# A nanobody against the sporulation protein Cse60

The surface this nanobody covers on Cse60, a sporulation protein from an unclassified Candidatus Sumerlaeota organism, consists of a helix and a neighbouring strand. It offers hydrophobic side chains, exposed backbone and flanking glutamates. All structures and binding outcomes here are computed, with no measurements behind them.

Target: MNINDDDKIVVSILTAGDEASLEEKINNYLRNNPDKVLVAMQLEQVEYHARTGVVDFGLLVIMTMKIKK

Starting nanobody: QVQLVESGGGSVQAGGSLRLSCAASGKTSSIKAMGWFRQAPGKEREGVAALFTGISFTYYADSVKGRFTVSLDNAKNTVYLQMNSLKPEDTALYYCAANTSRYVLILSEGGYDYWGQGTQVTVSA

Predicted starting complex, target first:
Amino acid sequence: MNINDDDKIVVSILTAGDEASLEEKINNYLRNNPDKVLVAMQLEQVEYHARTGVVDFGLLVIMTMKIKK
Amino acid sequence: QVQLVESGGGSVQAGGSLRLSCAASGKTSSIKAMGWFRQAPGKEREGVAALFTGISFTYYADSVKGRFTVSLDNAKNTVYLQMNSLKPEDTALYYCAANTSRYVLILSEGGYDYWGQGTQVTVSA
């Protein structure tokens, strides 16, 4: 799959507390956006720091989509 | 450094099934995604399926959806491609590929850093 000047690019960011929830969100996004093709993906682990000092973890995915002509 | 070795190719009649294997060795903990690609005679190499190791996410080319399934055995560092309902147009040299970068081009060969030697799949009418 090649991206060219005519392609319309959309970036979507999804977050979840665990792998299964993130997978579900990704698949739901794809199901709800059949006019888009997944070109690239970047998975990151993120930290949340509460005022109490508690550290919690989450997942973030950056999805680069191409809109079909 | 990652090394990939494919196996499981062969000849089969249309409608048949084959399972390809890709054994990974070396710095396998650095792998972010595994992909399967194929190249038919006279055509460009194309992405078939991809699997992410950090989440249970898989993605397929439209031409193989519902017929092919990619899976991972973490204990053996081995990725499988189960190919069902095979068609003559699935005839190709099949390659396993691995991505170790944080950004993955899902079904584009430029998104993969390491490649196997390929295994031939031939589907007769």

Numbering runs sequentially along each chain, without an antibody scheme. The binder's CDR2 loop brings Phe52, Ile55, Phe57 and Tyr59 against the helix and strand, while CDR3 runs along the strand, hydrogen-bonding through the backbone of Val104 and Ile106. Each design mutates the best one so far, called the parent.

## Ile55Tyr, Leu105Met, Ile106Val

These mutations are predicted to leave the binder holding the target less tightly. In CDR2, Tyr55 keeps the target's Glu19 and Leu43 but misses Leu22. In CDR3, Met105 stays peripheral and Val106 preserves isoleucine's contacts. No single culprit is established, and the starting design remains the parent.

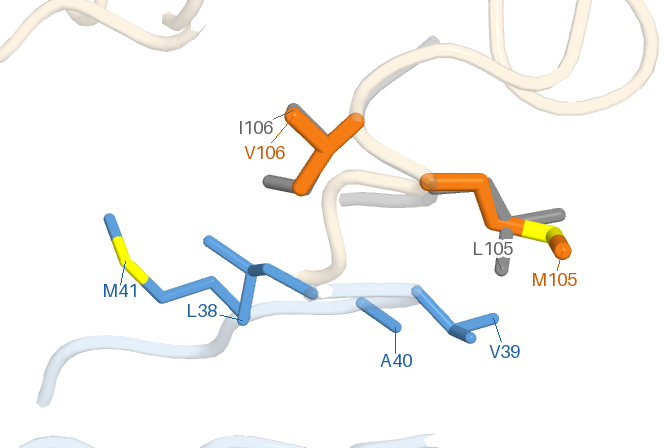
Ile106Val and Leu105Met beside target Leu38 to Met41, with old side chains gray, new ones orange and target residues blue. Each close-up shows one of several predicted models, with close polar atoms joined by dashes; some don't hold up in repeat predictions, and the text doesn't count them.

## Ser56Gly, Arg102Ser, Tyr103Phe

With this trio, predicted binding goes up. Ser102 gives up a salt bridge to the target's Glu44, Phe103 keeps Ala40 but loses Gln42 and a hydrogen bond to Thr64, and position 56 still only grazes Glu23. Lost contacts do not explain a gain, but all three mutations pass into the new parent.

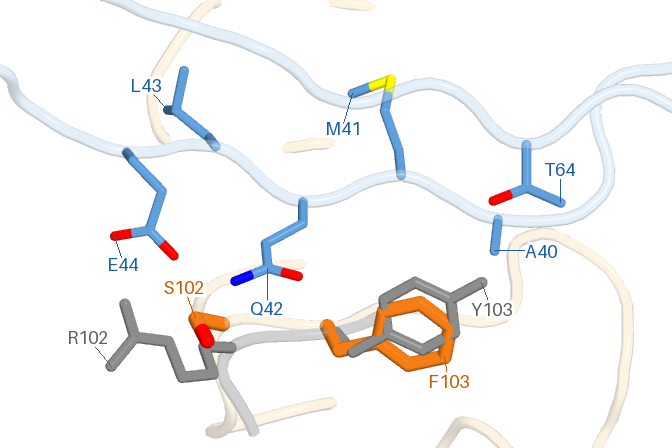
Tyr103Phe and Arg102Ser with target Ala40 to Glu44 and Thr64.

## Ile106Leu

The Ile106Leu variant is predicted to bind less avidly than the parent. Leucine keeps the backbone hydrogen bond to the target's Val39 and touches Leu38 and Met41, but stops packing against Val39 and Ala40. Branching next to the backbone, as in isoleucine, may suit this strand pairing better. Ile106 stays.

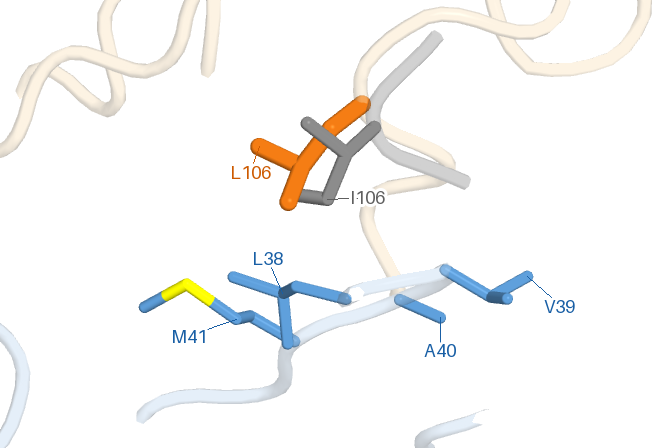
Ile106Leu beside target Leu38 to Met41.

## Phe57Leu, Tyr59Leu, Leu105Val

Modelled with the target, this variant seems a far weaker binder and finds no reliable orientation. In the parent, Phe57 spans the target's Ile26, Asn27, Leu30, Leu38 and Met41, while Tyr59 lies against Leu30 and Leu38 and hydrogen-bonds to the Leu38 backbone. Leucines plausibly cover less and cannot supply that hydroxyl. The parent stands.

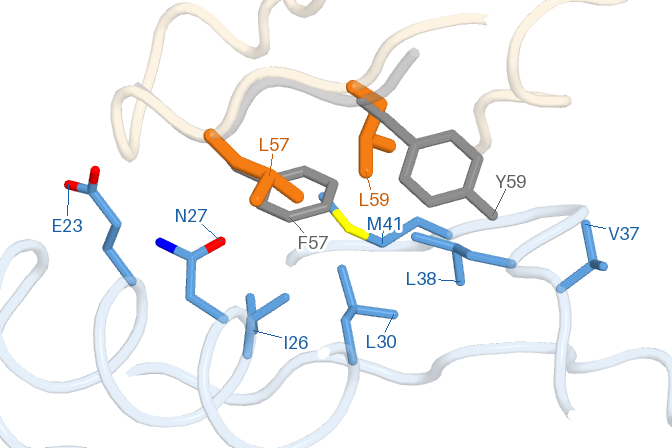
Phe57Leu and Tyr59Leu near target Ile26, Asn27, Leu30, Leu38 and Met41.

## Ile55Pro, Tyr59Trp, Ile106Val

This binder is predicted to engage the target far less tightly than the parent, and its placement is uncertain. Proline could distort CDR2 where it meets the target's Glu19 and Leu43, and tryptophan, though aromatic, lacks tyrosine's hydroxyl. The part played by Val106 cannot be separated out, and nothing is kept.

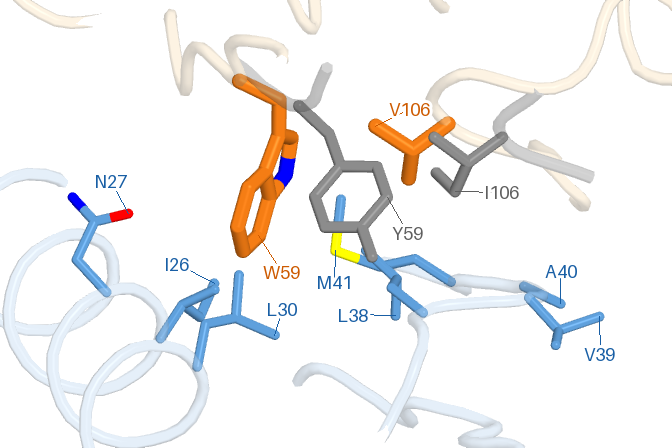
Tyr59Trp and Ile106Val near target Leu30 and Leu38 to Met41.

## Ile106Val

Given Ile106Val alone, predicted binding rises. Valine retains the target's Leu38, Val39 and Ala40, including the backbone bond, but releases Met41. The binder's Val104 now packs against Met41, and Phe103 reaches Gln42. A smaller side chain with the same branching may let CDR3 settle closer, which suggests that its companion mutations caused the earlier losses. This design becomes the parent.

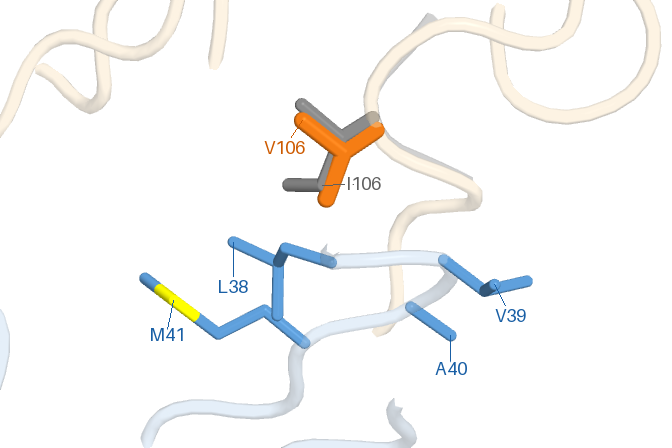
Ile106Val beside target Leu38 to Met41.

## Ile55Phe, Ser102Arg, Val104Ile, Val106Ile

Together, these are expected to leave the binder far weaker. Phe55 adds contacts with the target's Glu23, Ile26 and Met41, yet CDR3 gives ground. The parent's Ser102 pairs with the Leu43 backbone and hydrogen-bonds to Glu44, whereas arginine offers only the Glu44 salt bridge. Ile104 loses side-chain packing on Met41, and Ile106 reverses the mutation just adopted. The parent is retained.

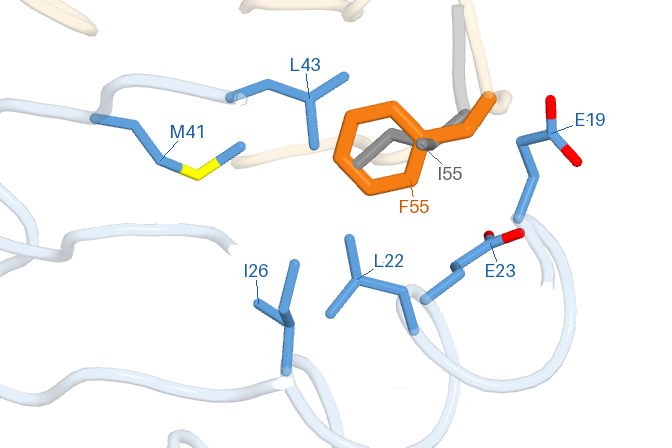
Ile55Phe among target Glu19, Leu22, Glu23, Ile26, Met41 and Leu43.

## Gly56Ala, Phe57Tyr, Tyr59Met, Val104Pro

If these mutations are applied, binding is expected to fall sharply, with no dependable model of the complex. Proline lacks the amide hydrogen used in strand pairing, which may disrupt the bond to the target's Met41. Tyr57 also brings a hydroxyl to a largely hydrophobic patch, and Met59 removes the one serving Leu38. All four are dropped.

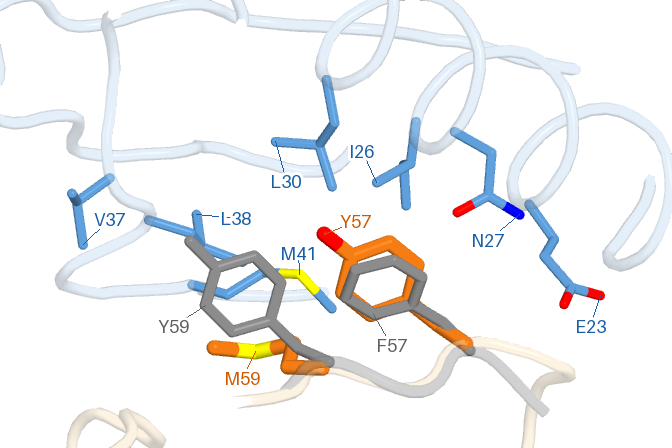
Phe57Tyr and Tyr59Met, laid onto the parent's pose, near target Ile26, Leu30, Leu38 and Met41.

## Gly54Asp, Ile55Asn, Phe103Leu, Val104Ala

This variant is predicted to bind far less avidly, and it has no settled position. Asp54 would put a negative charge near the target's Glu19, and Asn55 a polar group against Leu43. Leu103 and Ala104 offer less surface to Ala40, Met41 and Gln42. Any of these could contribute, and the parent stays.

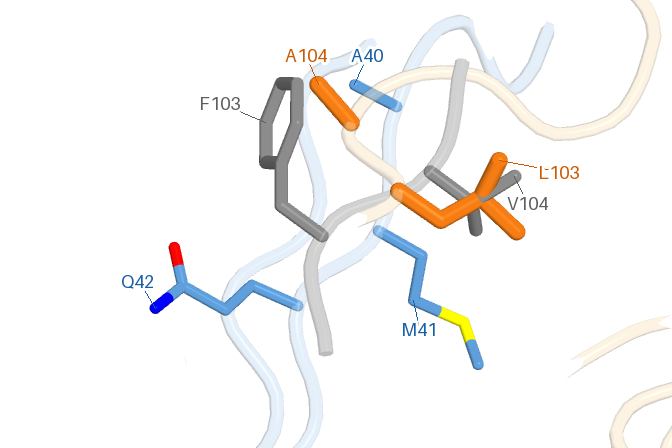
Val104Ala and Phe103Leu, laid onto the parent's pose, beside target Ala40, Met41 and Gln42.

## Phe52Thr

Modelled in the complex, Phe52Thr seems a far weaker binder, lacking a convincing placement. Phe52 packs only against the target's Met41, but this lone mutation shows how much the position matters. Aromatic rings sit well against methionine, and a short threonine probably leaves a gap. Phe52 is kept.

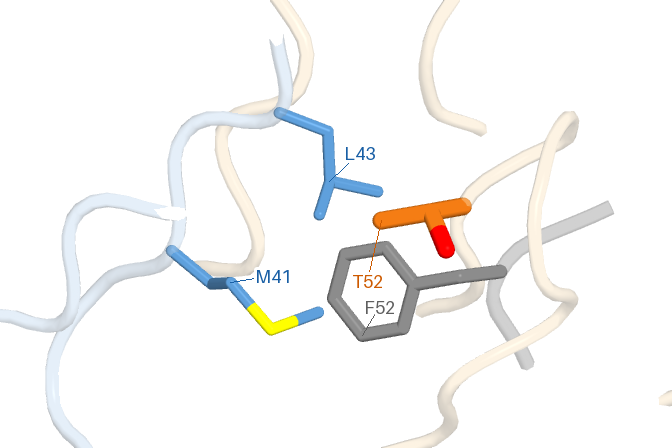
Phe52Thr near target Met41 and Leu43.

## Tyr59Lys, Val104Met, Val106Ile

The binder bearing these mutations is predicted to engage far less tightly, with its orientation unresolved. Lysine would replace the ring over the target's hydrophobic Leu30 and Leu38 with a charged chain, while both valines along the strand grow larger. None is carried forward.

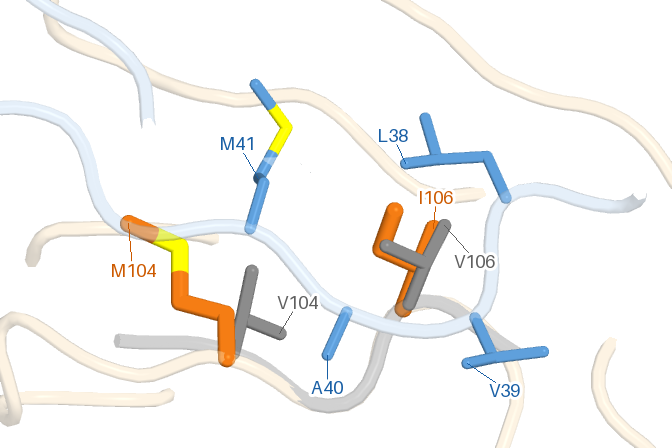
Val106Ile and Val104Met beside target Leu38 to Met41.

## Gly54Ile, Tyr59Gln, Ser102Asp, Leu105Phe

Predicted binding drops steeply with this set, and no trustworthy complex emerges. Asp102 may repel the target's Glu44, to which serine hydrogen-bonds, and Gln59 gives up the aromatic cover of Leu30 and Leu38. The added bulk at 54 and 105 cannot be judged separately. The parent holds.

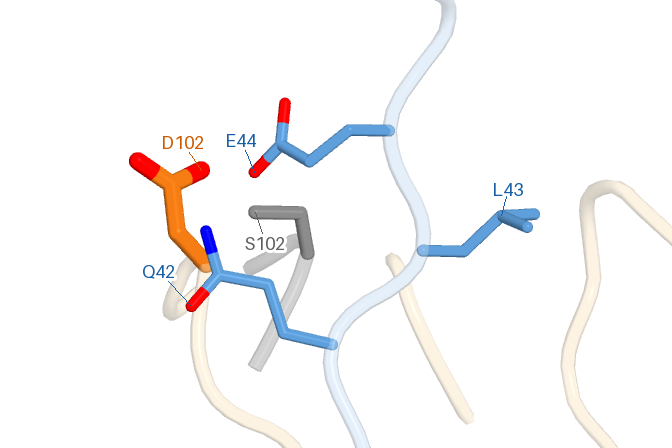
Ser102Asp beside target Gln42, Leu43 and Glu44.

## Tyr59Leu, Val104Leu, Leu105Trp

These are predicted to leave the binder attached far less tightly. Trp105 gains packing against the target's Ile3, Val39 and Ala40, but Leu59 loses Leu30 and the hydrogen bond, merely brushing Leu38. Leu104 keeps only its backbone bond to Met41, and the binder's framework Asp62 loses a salt bridge to the target's Lys68. The peripheral gain apparently cannot offset these losses, so the parent remains.

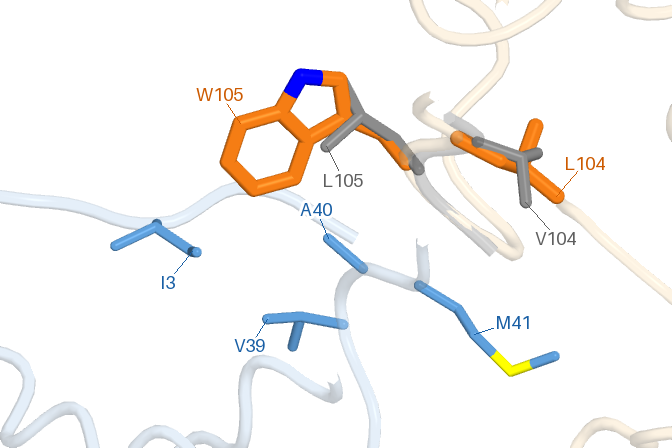
Val104Leu and Leu105Trp with target Ile3, Val39, Ala40 and Met41.

## Phe52Gly, Tyr59Asn, Phe103Ala

If these are introduced, binding is expected to go far down, leaving the binder without a clear seat. The rings covering the target's Met41, Leu30 and Leu38, and Ala40 and Gln42 all disappear. The result agrees with Phe52Thr, and the mutations are discarded.

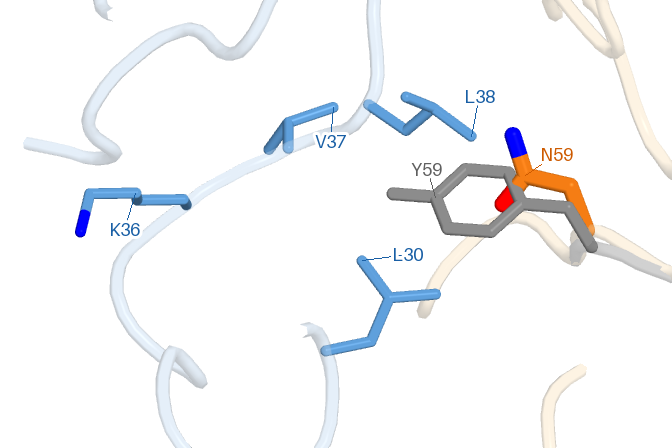
Tyr59Asn, laid onto the parent's pose, near target Leu30 and Lys36 to Leu38.

## Thr53Val, Gly54Lys, Phe103Tyr, Glu109Asp

This variant is predicted to bind more avidly than the parent. Where glycine only skims the target's Glu19, Lys54 forms a salt bridge and also packs against Leu43. Tyr103 keeps Ala40 and Gln42, Val53 and Asp109 make no lasting contact, and Val104 loses its packing on Met41. Lysine is a plausible source of the gain, though it is not isolated. All four enter the new parent.

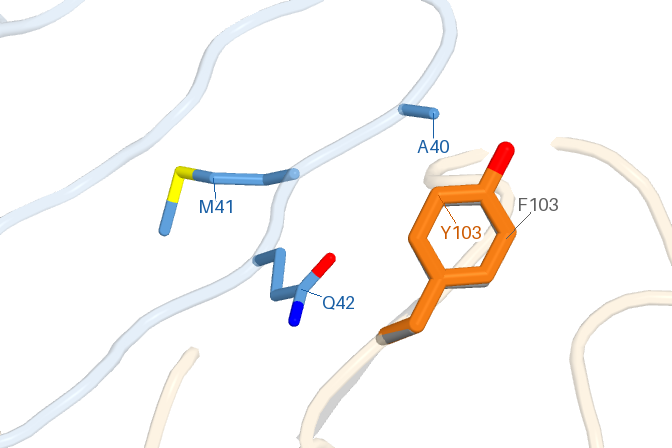
Phe103Tyr beside target Ala40, Met41 and Gln42.

## Ser102Leu, Tyr103Leu, Val104Met

In the modelled complex, this variant appears a weaker binder. Leu102 loses serine's hydrogen bonds to the target's Leu43 and Glu44, and Leu103 only skims the Ala40 and Gln42 surface that tyrosine covers. Met104 retains the backbone bond to Met41. CDR3 seems to lie less snugly, and the parent is kept.

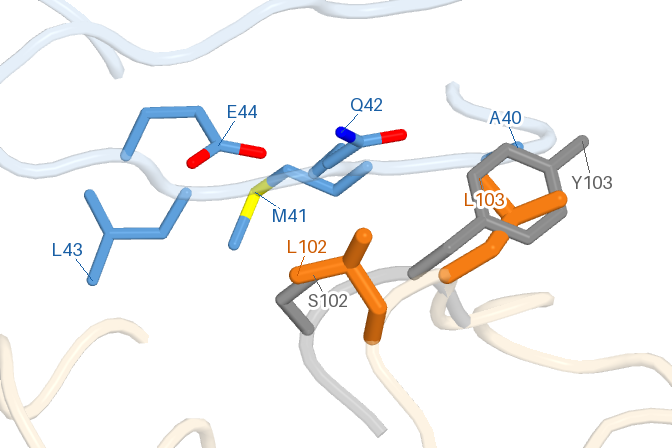
Ser102Leu and Tyr103Leu beside target Ala40 to Glu44.

## What Cse60 asks of a binder

The best design carries Thr53Val, Gly54Lys, Ser56Gly, Arg102Ser, Ile106Val and Glu109Asp, with Tyr103 restored. It is predicted to bind far better than the starting nanobody, although its modelled interface is only moderately certain.

Final nanobody: QVQLVESGGGSVQAGGSLRLSCAASGKTSSIKAMGWFRQAPGKEREGVAALFVKIGFTYYADSVKGRFTVSLDNAKNTVYLQMNSLKPEDTALYYCAANTSSYVLVLSDGGYDYWGQGTQVTVSA

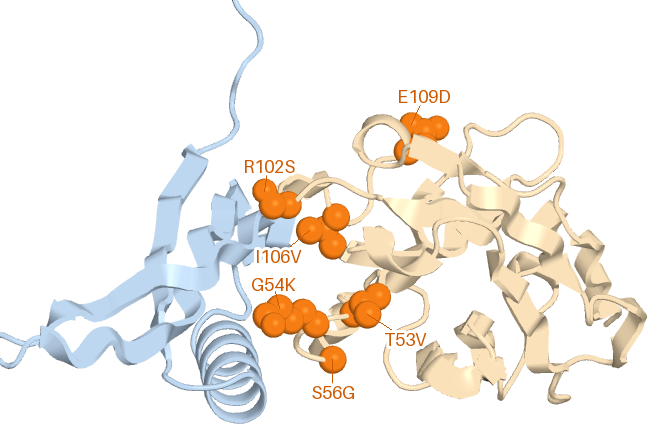
The final complex, with the target pale blue, the binder pale orange and side chains that differ from the start as orange spheres.

In CDR2, the predictions favor aromatic cover of the target's hydrophobic patch: Phe52 on Met41, Phe57 between helix and strand, and Tyr59 on Leu30 and Leu38, with its hydrogen bond to the backbone. Only Phe52 is tested alone, but every design replacing Phe57 or Tyr59 fares far worse. Beside the target's Glu19 and Leu43, the favored pair is a positive Lys54 and an aliphatic Ile55.

In CDR3, they favor close backbone pairing with the target's Val39, Met41 and Leu43, supported by a small polar Ser102, an aromatic ring at 103 and compact valines at 104 and 106. They weigh against shrinking the aromatic residues, enlarging those valines or putting leucine at 106 and, more tentatively, against proline at contact positions or acidic residues facing the target's Glu19 and Glu44.